# Reshaping a minibinder against the deamidase CheD

Target, the probable bacterial chemoreceptor glutamine deamidase CheD: MRTVRVGIAESGVVVNPDSVTTLGLGSCVGVTLYDERKKIGGMVHVMLPSTELAKGGDFNKSKFADSGVPDLVDQMVRFGADRRRLVAKMAGGAQMFSVGGSGESILKIGSRNVEACRKALVGLGIPIVAEDTGGTWGRTVVLFAESGILEIRAIGRAKNQI

Starting design, a 68-residue minibinder: REEEARRIVERVARRGNLDAVSALETILDPMGLLSPEIRRRLRRLKRRFRRRQERDAELAEEMVRESQ

Here is the predicted structure of the unmutated complex.
């Protein structure tokens, strides 16, 4: 079995018996897609909610929810997944930048990323079957192509599998 | 606004990770709040948090081994 590592603003696709992981999700959201029949899994490490935040000339689709989620669907289909069978899971989106009383919404990146990823998935007609989002802690996650289980670990917290 | 940026950087230094630092840097730059001082502090934090990422990588390897 190989484990493919996805870094910040990157994506990857794996087939059985391989796995895909991303480390230390903070305000970013790890979005996974899975085709149970084909045993194909994919992951994107979304950093920002919208391409409206793109600096001129930034063509990295995986960095933004509104471009990275559709791009991961396209990658899954190119690997042989059936778009109609895809299910999604999400992890991360922690609130890492909160300051008391300020109310600045641009600094609530974790919740904005979760909402943007949800919007992108709903707009594509892909069901979100589980999520482990929010909070104030970092998460490391692994998606196993054999099972479609997303295992989530955080330092000092119990294991979660969704 | 610049003073608030400093306070947020201090919070990320205490409670953040590489992901949080990278996201913060990307947000502050277009706002004009990524001064040379702030940029230096974020660079140092990235270096520190990158070393910590080894622990996350070891955890991911354990998760894979335990699934076998």
């Amino acid at each position: 079995m190989r484990t493919v590592r996805v870094g910040i603003a990157e994506s990857g696709v794996v087939v059985n018996p391989d796995s895909v992981t991303t480390l230390g999700l903070g305000s970013c959201v790890g979005v996974t897609l899975y085709d149970e029949r084909k045993k194909i899994g994919g992951m994107v490490h979304v950093m920002l909610p919208s391409t409206e935040l793109a600096k001129g000339g930034d063509f990295n689709k995986s960095k933004f929810a509104d471009s990275g989620v559709p791009d991961l669907v396209d990658q899954m289909v190119r690997f042989g997944a059936d778009r109609r069978r895809l299910v999604a899971k999400m992890a991360g989106g922690a609130q890492m930048f909160s300051v008391g009383g300020s109310g600045e919404s641009i600094l609530k990146i974790g919740s904005r990323n979760v909402e943007a990823c949800r919007k992108a998935l709903v707009g594509l007609g892909i069901p979100i079957v589980a999520e482990d989002t929010g909070g104030t802690w970092g998460r490391t996650v692994v998606l196993f192509a054999e099972s479609g289980i997303l295992e989530i670990r955080a330092i000092g917290r119990a294991k979660n599998q969704i | 606004r610049e003073e608030e940026a400093r306070r947020i950087v201090e919070r990320v230094a205490r409670r953040g990770n590489l992901d949080a630092v990278s996201a913060l840097e990307t947000i502050l730059d277009p706002m004009g709040l990524l001064s040379p001082e702030i940029r230096r502090r974020l660079r140092r934090l990235k270096r520190r948090f990158r070393r910590r990422q080894e622990r996350d990588a070891e955890l991911a390897e354990e998760m894979v081994r335990e699934s076998q």

The binder presented three helices to CheD. Its first two lay against target loops spanning Gly24 to Cys28 and Met96 to Val99, while the third crossed target Leu23 and the strands carrying Val142 and Arg153.

All structures and outcomes here were computed, not measured, with each predicted complex judged at its interface. Every round altered the baseline, the best binder so far, and was compared with it. Substitutions always refer to the binder.

## Round 1

Gln53Asp and Asp56Ala were predicted to destabilize the complex severely. Both original side chains had rested against target Leu23, and shortening them may have stripped away that support. The variant could not be placed reliably on CheD, so its contacts remained unknown.

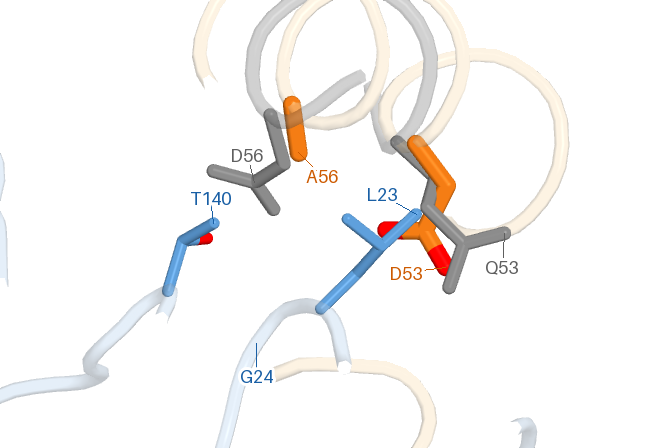
Gln53Asp and Asp56Ala near target Leu23, Gly24 and Thr140, with old side chains gray, new ones orange and target residues blue. Dashes in these pictures mark polar contacts in a single prediction; the text counts only contacts that most of the models share.

## Round 2

With Arg11Glu and Ala23Asp, the binder was predicted to bind more weakly. Glu11 kept arginine's hydrogen bond to the target Ser98 backbone and added one to its side chain, while Asp23 bonded to target Ser27. However, Asp23 also pressed a charge against the target's hydrophobic Phe97 and Ile109, and binder Thr26 and Ile27 left target Leu48. Those costs may have outweighed the new bonds.

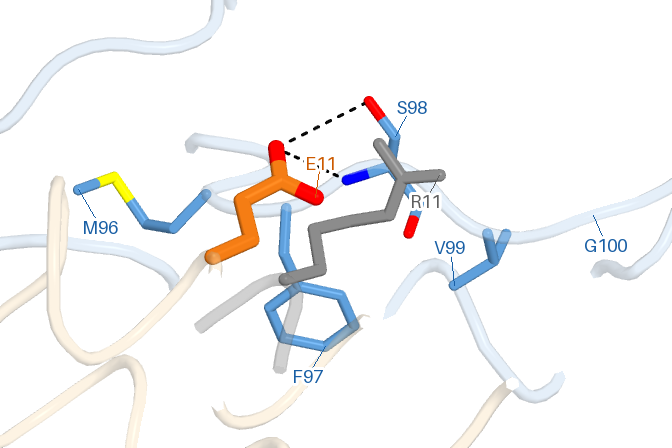
Arg11Glu beside target Phe97, Ser98 and Val99.

## Round 3

Arg11Glu, Val12Ala, Leu24Ala and Ala57Ile together scored below the baseline. Glu11 again bonded to target Ser98, and Ile57 reached target Leu23. Both new alanines still touched target Phe97, but offered its ring less surface, a possible cost. Binder Asn17 also lost its hydrogen bond to the target Gly24 backbone.

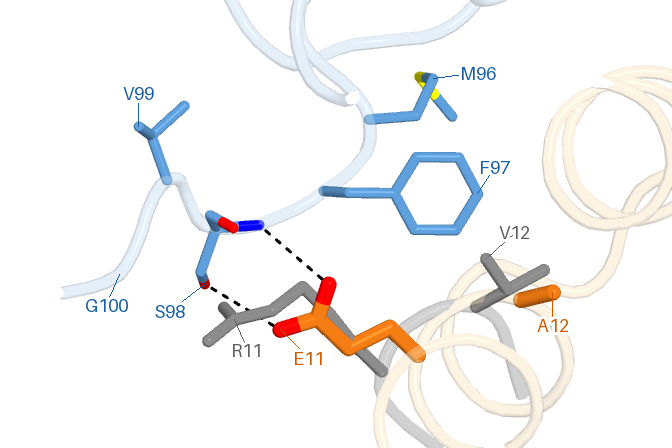
Arg11Glu and Val12Ala beside target Met96, Phe97 and Ser98.

## Round 4

The combination of Arg11Met, Arg15His, Glu66Asp and Ser67Thr was computed to be unfavorable. Met11 exchanged the target Ser98 hydrogen bond for contact with Phe97, from which binder Ala20 and Leu24 withdrew. In helix 3, the shorter Asp66 lost the salt bridge to target Arg153. His15 stayed peripheral and Thr67 remained on target Phe144, making the other substitutions likelier causes.

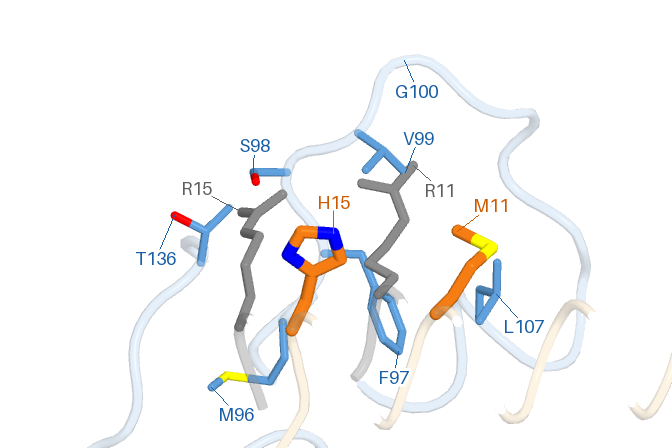
Arg11Met and Arg15His near target Met96, Phe97 and Ser98.

## Round 5

Arg15Asp and Asp19Phe were predicted to be very harmful, leaving no trustworthy binding pose. Binder Arg15 had only grazed CheD, but Asp19 had hydrogen-bonded to target His45 and the backbone of Gly26, Ser27 and Cys28. A carboxylate suits a loop lined with backbone NH groups, whereas a bulky phenyl ring cannot replace those bonds.

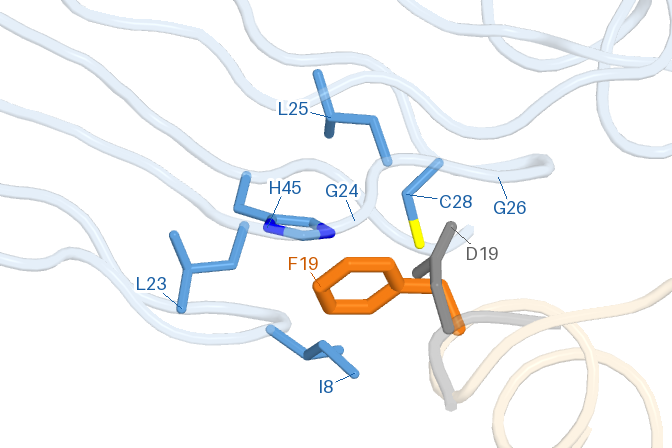
Asp19Phe laid onto the earlier design's pose, among target Gly26, Cys28 and His45.

## Round 6

Val12Leu and Pro30Tyr were predicted to stabilize the complex, and both entered the baseline. Leu12 kept valine's contact with target Phe97 using a larger side chain. Pro30 had made no consistent contact, whereas Tyr30 covered target Leu53 and Ile106, which binder Ile27 and Met31, respectively, now reached too. Extra hydrophobic burial probably helped, and leucine and tyrosine may also suit their helices better.

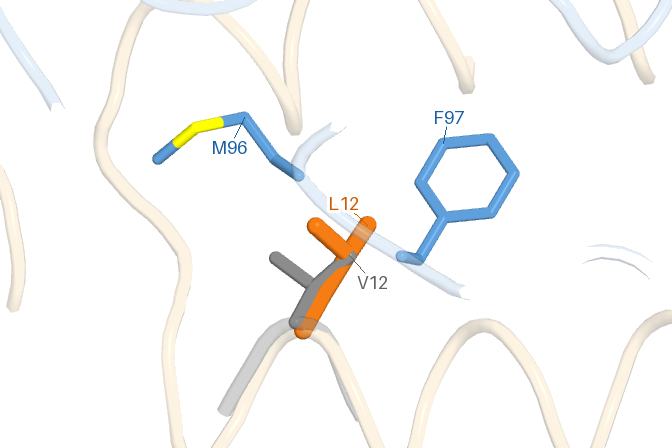
Val12Leu beside target Met96 and Phe97.

## Round 7

The variant carrying Leu18Val and Gln68Glu scored below the new baseline. Binder Leu18 had packed against target Ile8, which the shorter valine scarcely reached. Glu68 preserved the contact with target Met1, so the lost hydrophobic reach was the more evident explanation.

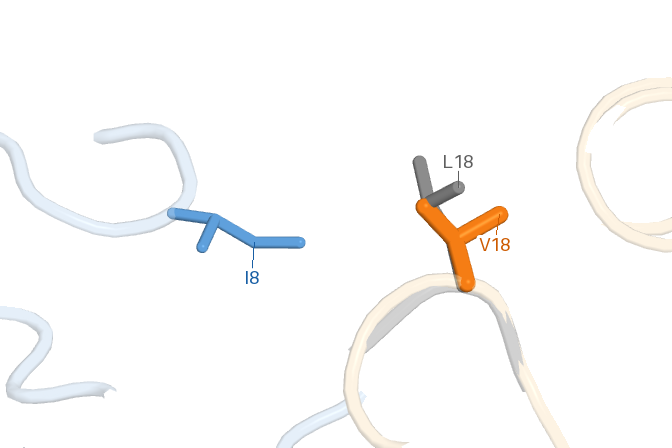
Leu18Val beside target Ile8.

## Round 8

Asp19Pro with Glu62Ala was computed to be strongly unfavorable, and no dependable pose emerged. Binder Glu62 had merely brushed target Arg153. Proline, like phenylalanine earlier, lacked the side-chain oxygens that had engaged target His45 and the Gly26 loop, again implicating position 19.

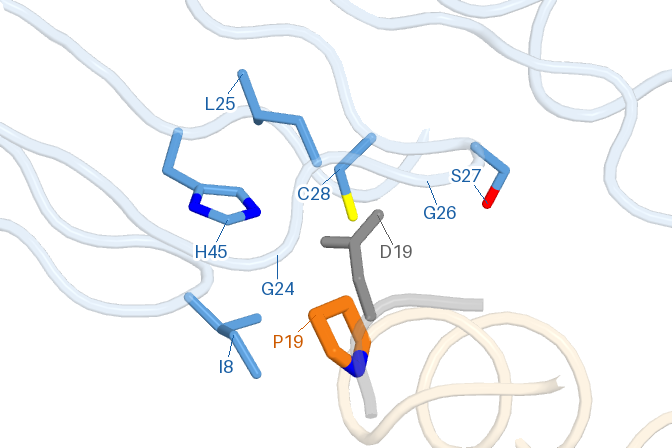
Asp19Pro among target Gly26, Ser27, Cys28 and His45.

## Round 9

After Tyr30Asn and Met31Arg, binding was predicted to weaken. Asn30 hydrogen-bonded to the backbone of target Leu53 but gave up tyrosine's packing on Leu53 and Ile106. Arg31 largely lost methionine's contact with target Ile106. This patch apparently preferred nonpolar cover to an extra hydrogen bond.

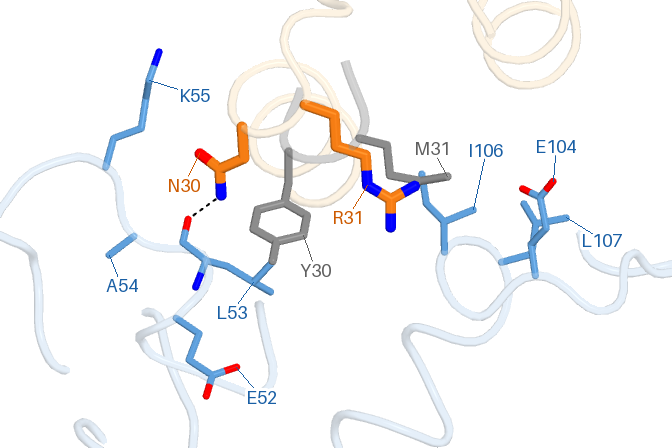
Tyr30Asn and Met31Arg near target Leu53, Lys55 and Ile106.

## Round 10

Arg15Gly and Ala20Glu yielded a design predicted to bind more tightly, and both were carried forward. Binder Ala20 had touched only target Met96; Glu20 extended to Ser27 and Phe97 and hydrogen-bonded to the Met96 backbone. That fuller fit plausibly helped, even though binder Asp19 lost its bond to target His45. Gly15 remained marginal at the interface, but may have relaxed the binder's loop.

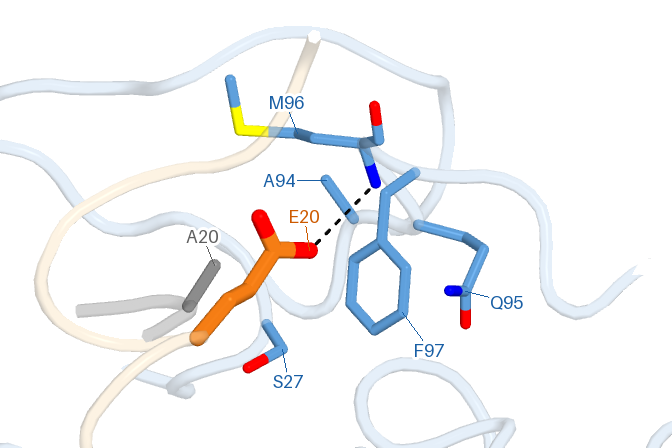
Ala20Glu among target Ser27, Met96 and Phe97.

## Round 11

Arg11Val, Glu62Pro, Met63Ile and Glu66Ile scored far below the baseline, and the binder shifted on CheD. Met63 had nestled among target Thr140 to Val142 and Glu151 to Arg153; the branched Ile63 touched only Arg153 and Ala154. Ile66 forfeited the salt bridge to target Arg153, and Pro62 may have distorted helix 3. Val11 moved from target Ser98 to Phe97. No single cause could be separated.

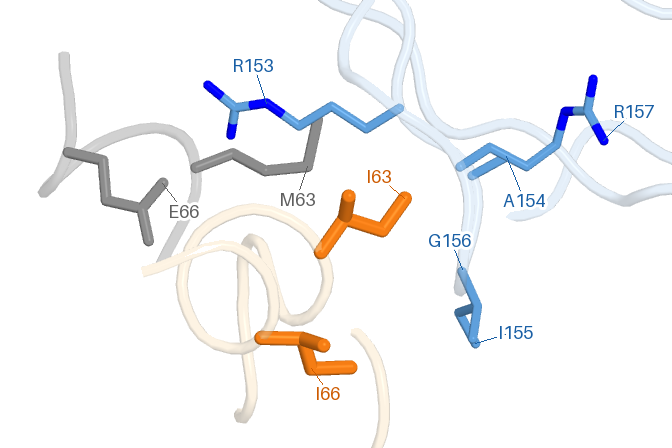
Met63Ile and Glu66Ile near target Arg153, Ala154 and Ile155, with the old binder laid onto the new pose.

## Round 12

Ser22Val and Arg55Glu were together predicted to be harmless but no improvement, so neither was retained. Serine had only skimmed target Met47, whereas Val22 packed against both Met47 and Ile8. Glu55 surrendered most of arginine's contact with target Ile155. The gain and loss may have cancelled, or both may have been minor.

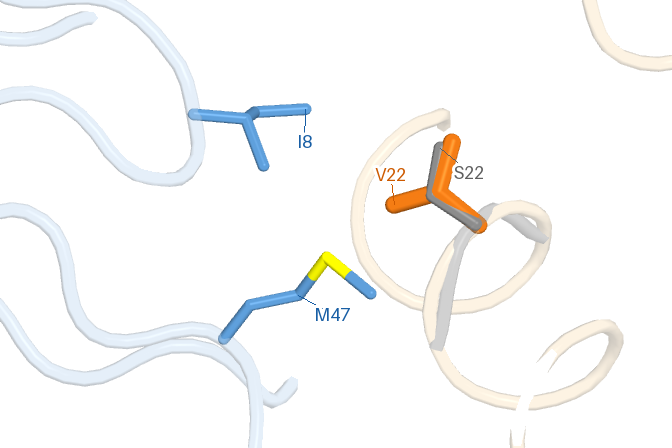
Ser22Val beside target Ile8 and Met47.

## Round 13

The set Gly15Asp, Asp29Ser, Arg52Tyr and Gln68Thr was predicted to be harmful. Ser29 lost the salt bridge to target Lys55, while Asp15 brought a charge against target Phe97; either could have been costly. Tyr52 found no lasting partner, and Thr68 stayed on target Met1.

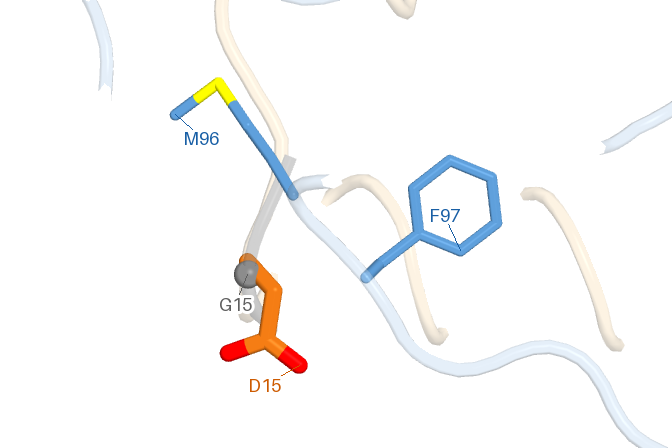
Gly15Asp beside target Met96 and Phe97.

## Round 14

Arg11Ala, Ser22Val, Thr26Ala and Arg52Glu were computed to be favorable, and all joined the baseline. Ala11 settled on target Val99 instead of Ser98, Val22 again met target Ile8 and Met47, and Ala26 kept contact with target Leu48. Glu52 stood clear of CheD, where arginine had grazed Met96. Binder Asp19 regained its bond to target His45 but lost that to Ser27. Compact nonpolar side chains may have improved the fit, though none was tested alone.

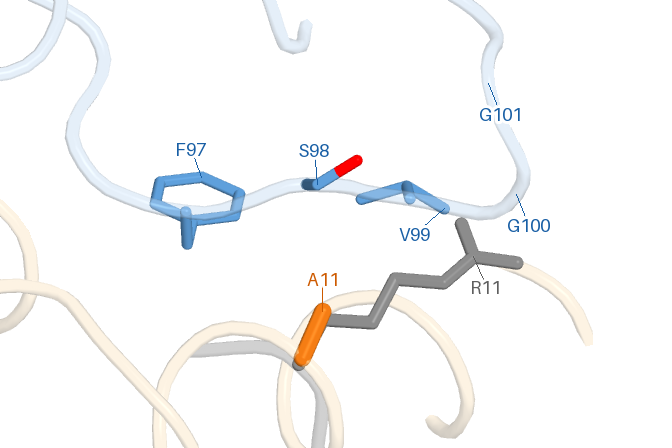
Arg11Ala beside target Phe97, Ser98 and Val99.

## Round 15

With Leu12Pro and Asp19Gln, the design was predicted to bind far more weakly. Pro12 abandoned target Phe97 and probably disturbed helix 1. Gln19 touched target Ile8 but lost aspartate's bonds to Gly26, Cys28 and His45. Even a polar replacement failed to reproduce those bonds, suggesting that length and charge mattered.

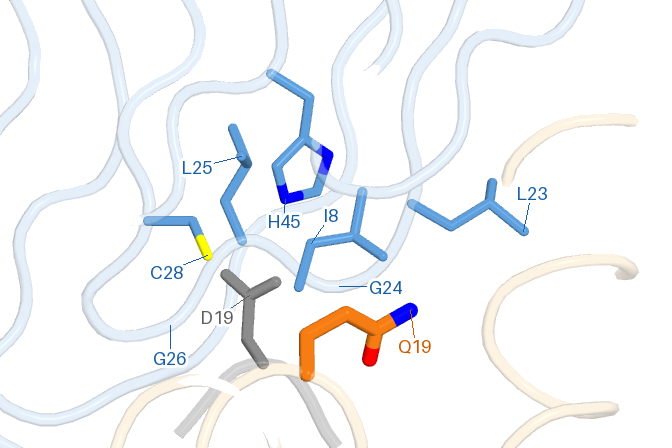
Asp19Gln near target Ile8, Gly26, Cys28 and His45.

## Round 16

Glu4Asp, Ala11Gly, Arg14Lys and Ala60Ile were predicted to destabilize the complex. Binder positions 4 and 14 remained off the interface, while Gly11 lost the contact with target Val99. Ile60 packed on target Thr21, Leu23 and Thr140, which alanine had only approached. Yet binder Asp56 lost its hydrogen bond to target Thr140, and Met63 left target Ile152, so the added bulk may have crowded its neighbors.

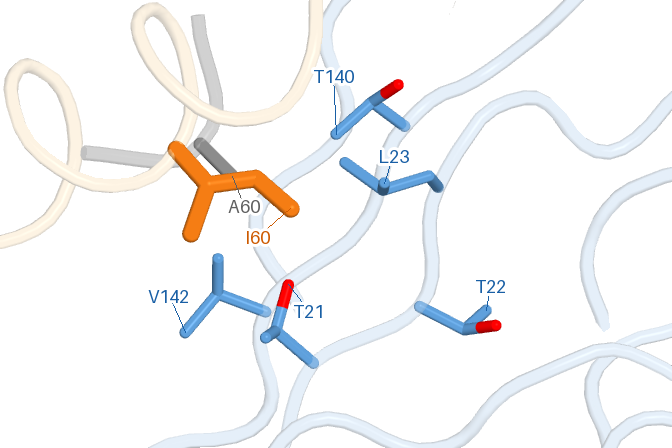
Ala60Ile among target Thr21, Leu23, Thr140 and Val142.

## Round 17

The combination of Ala11Gln, Leu18Ala, Met31Glu and Ser67Gly scored below the baseline. Gln11 touched target Ser98 as well as Val99, but Ala18 lost target Ile8, Glu31 lost a faint contact with target Ile106, and Gly67 retreated from target Phe144. As in round 7, shortening binder Leu18 accompanied a decline, although the other losses could have contributed.

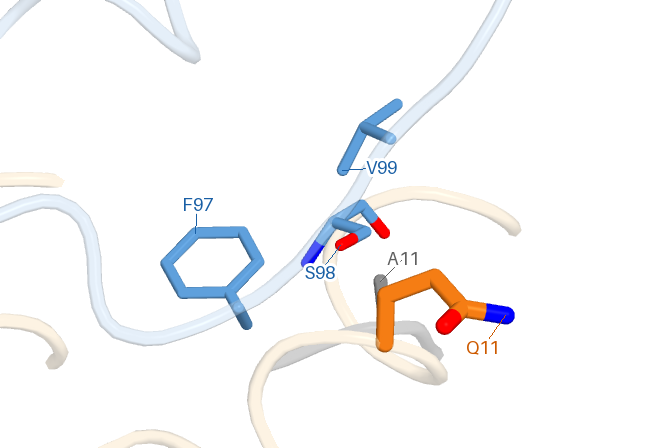
Ala11Gln beside target Phe97, Ser98 and Val99.

## What CheD wants from a binder

The best design came from round 14: REEEARRIVEALARGGNLDEVVALEAILDYMGLLSPEIRRRLRRLKRRFRREQERDAELAEEMVRESQ

It was predicted to bind far more tightly than the starting design, with a confidently modelled interface. It carried Arg11Ala, Val12Leu, Arg15Gly, Ala20Glu, Ser22Val, Thr26Ala, Pro30Tyr and Arg52Glu.

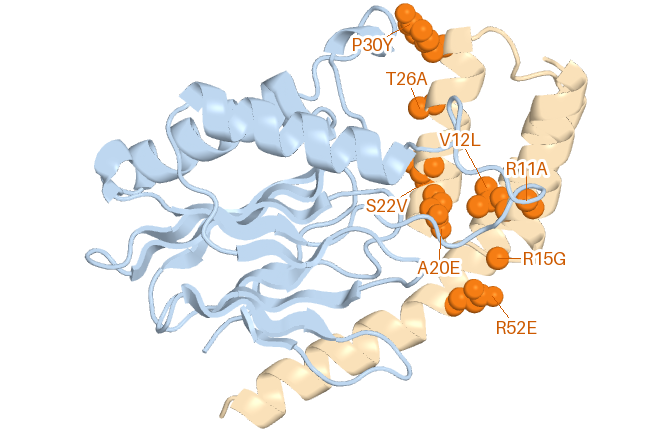
The final complex, with CheD pale blue, the binder pale orange and side chains that differ from the start as orange spheres.

The predictions favored aspartate at binder position 19, bonded to the target's Gly26 loop and His45. Every replacement accompanied a large decline, although each came with a second substitution. Next door, they favored binder Glu20 reaching the target Met96 backbone.

Around this polar center, the favored designs covered hydrophobic patches: binder Ala11 on target Val99, Leu12 on Phe97, Leu18 on Ile8, Val22 on Ile8 and Met47, and Tyr30 on Leu53. Along helix 3, they kept binder Gln53 and Asp56 against target Leu23, and the flexible Met63 between the target strands. Acidic binder residues 29 and 66 paired with target Lys55 and Arg153, respectively.

The predictions argued against shortening these side chains, making the Tyr30 region polar, placing aspartate beside target Phe97, adding bulk at binder position 60, or introducing proline within helices. Because substitutions always came in groups, each preference remains an inference.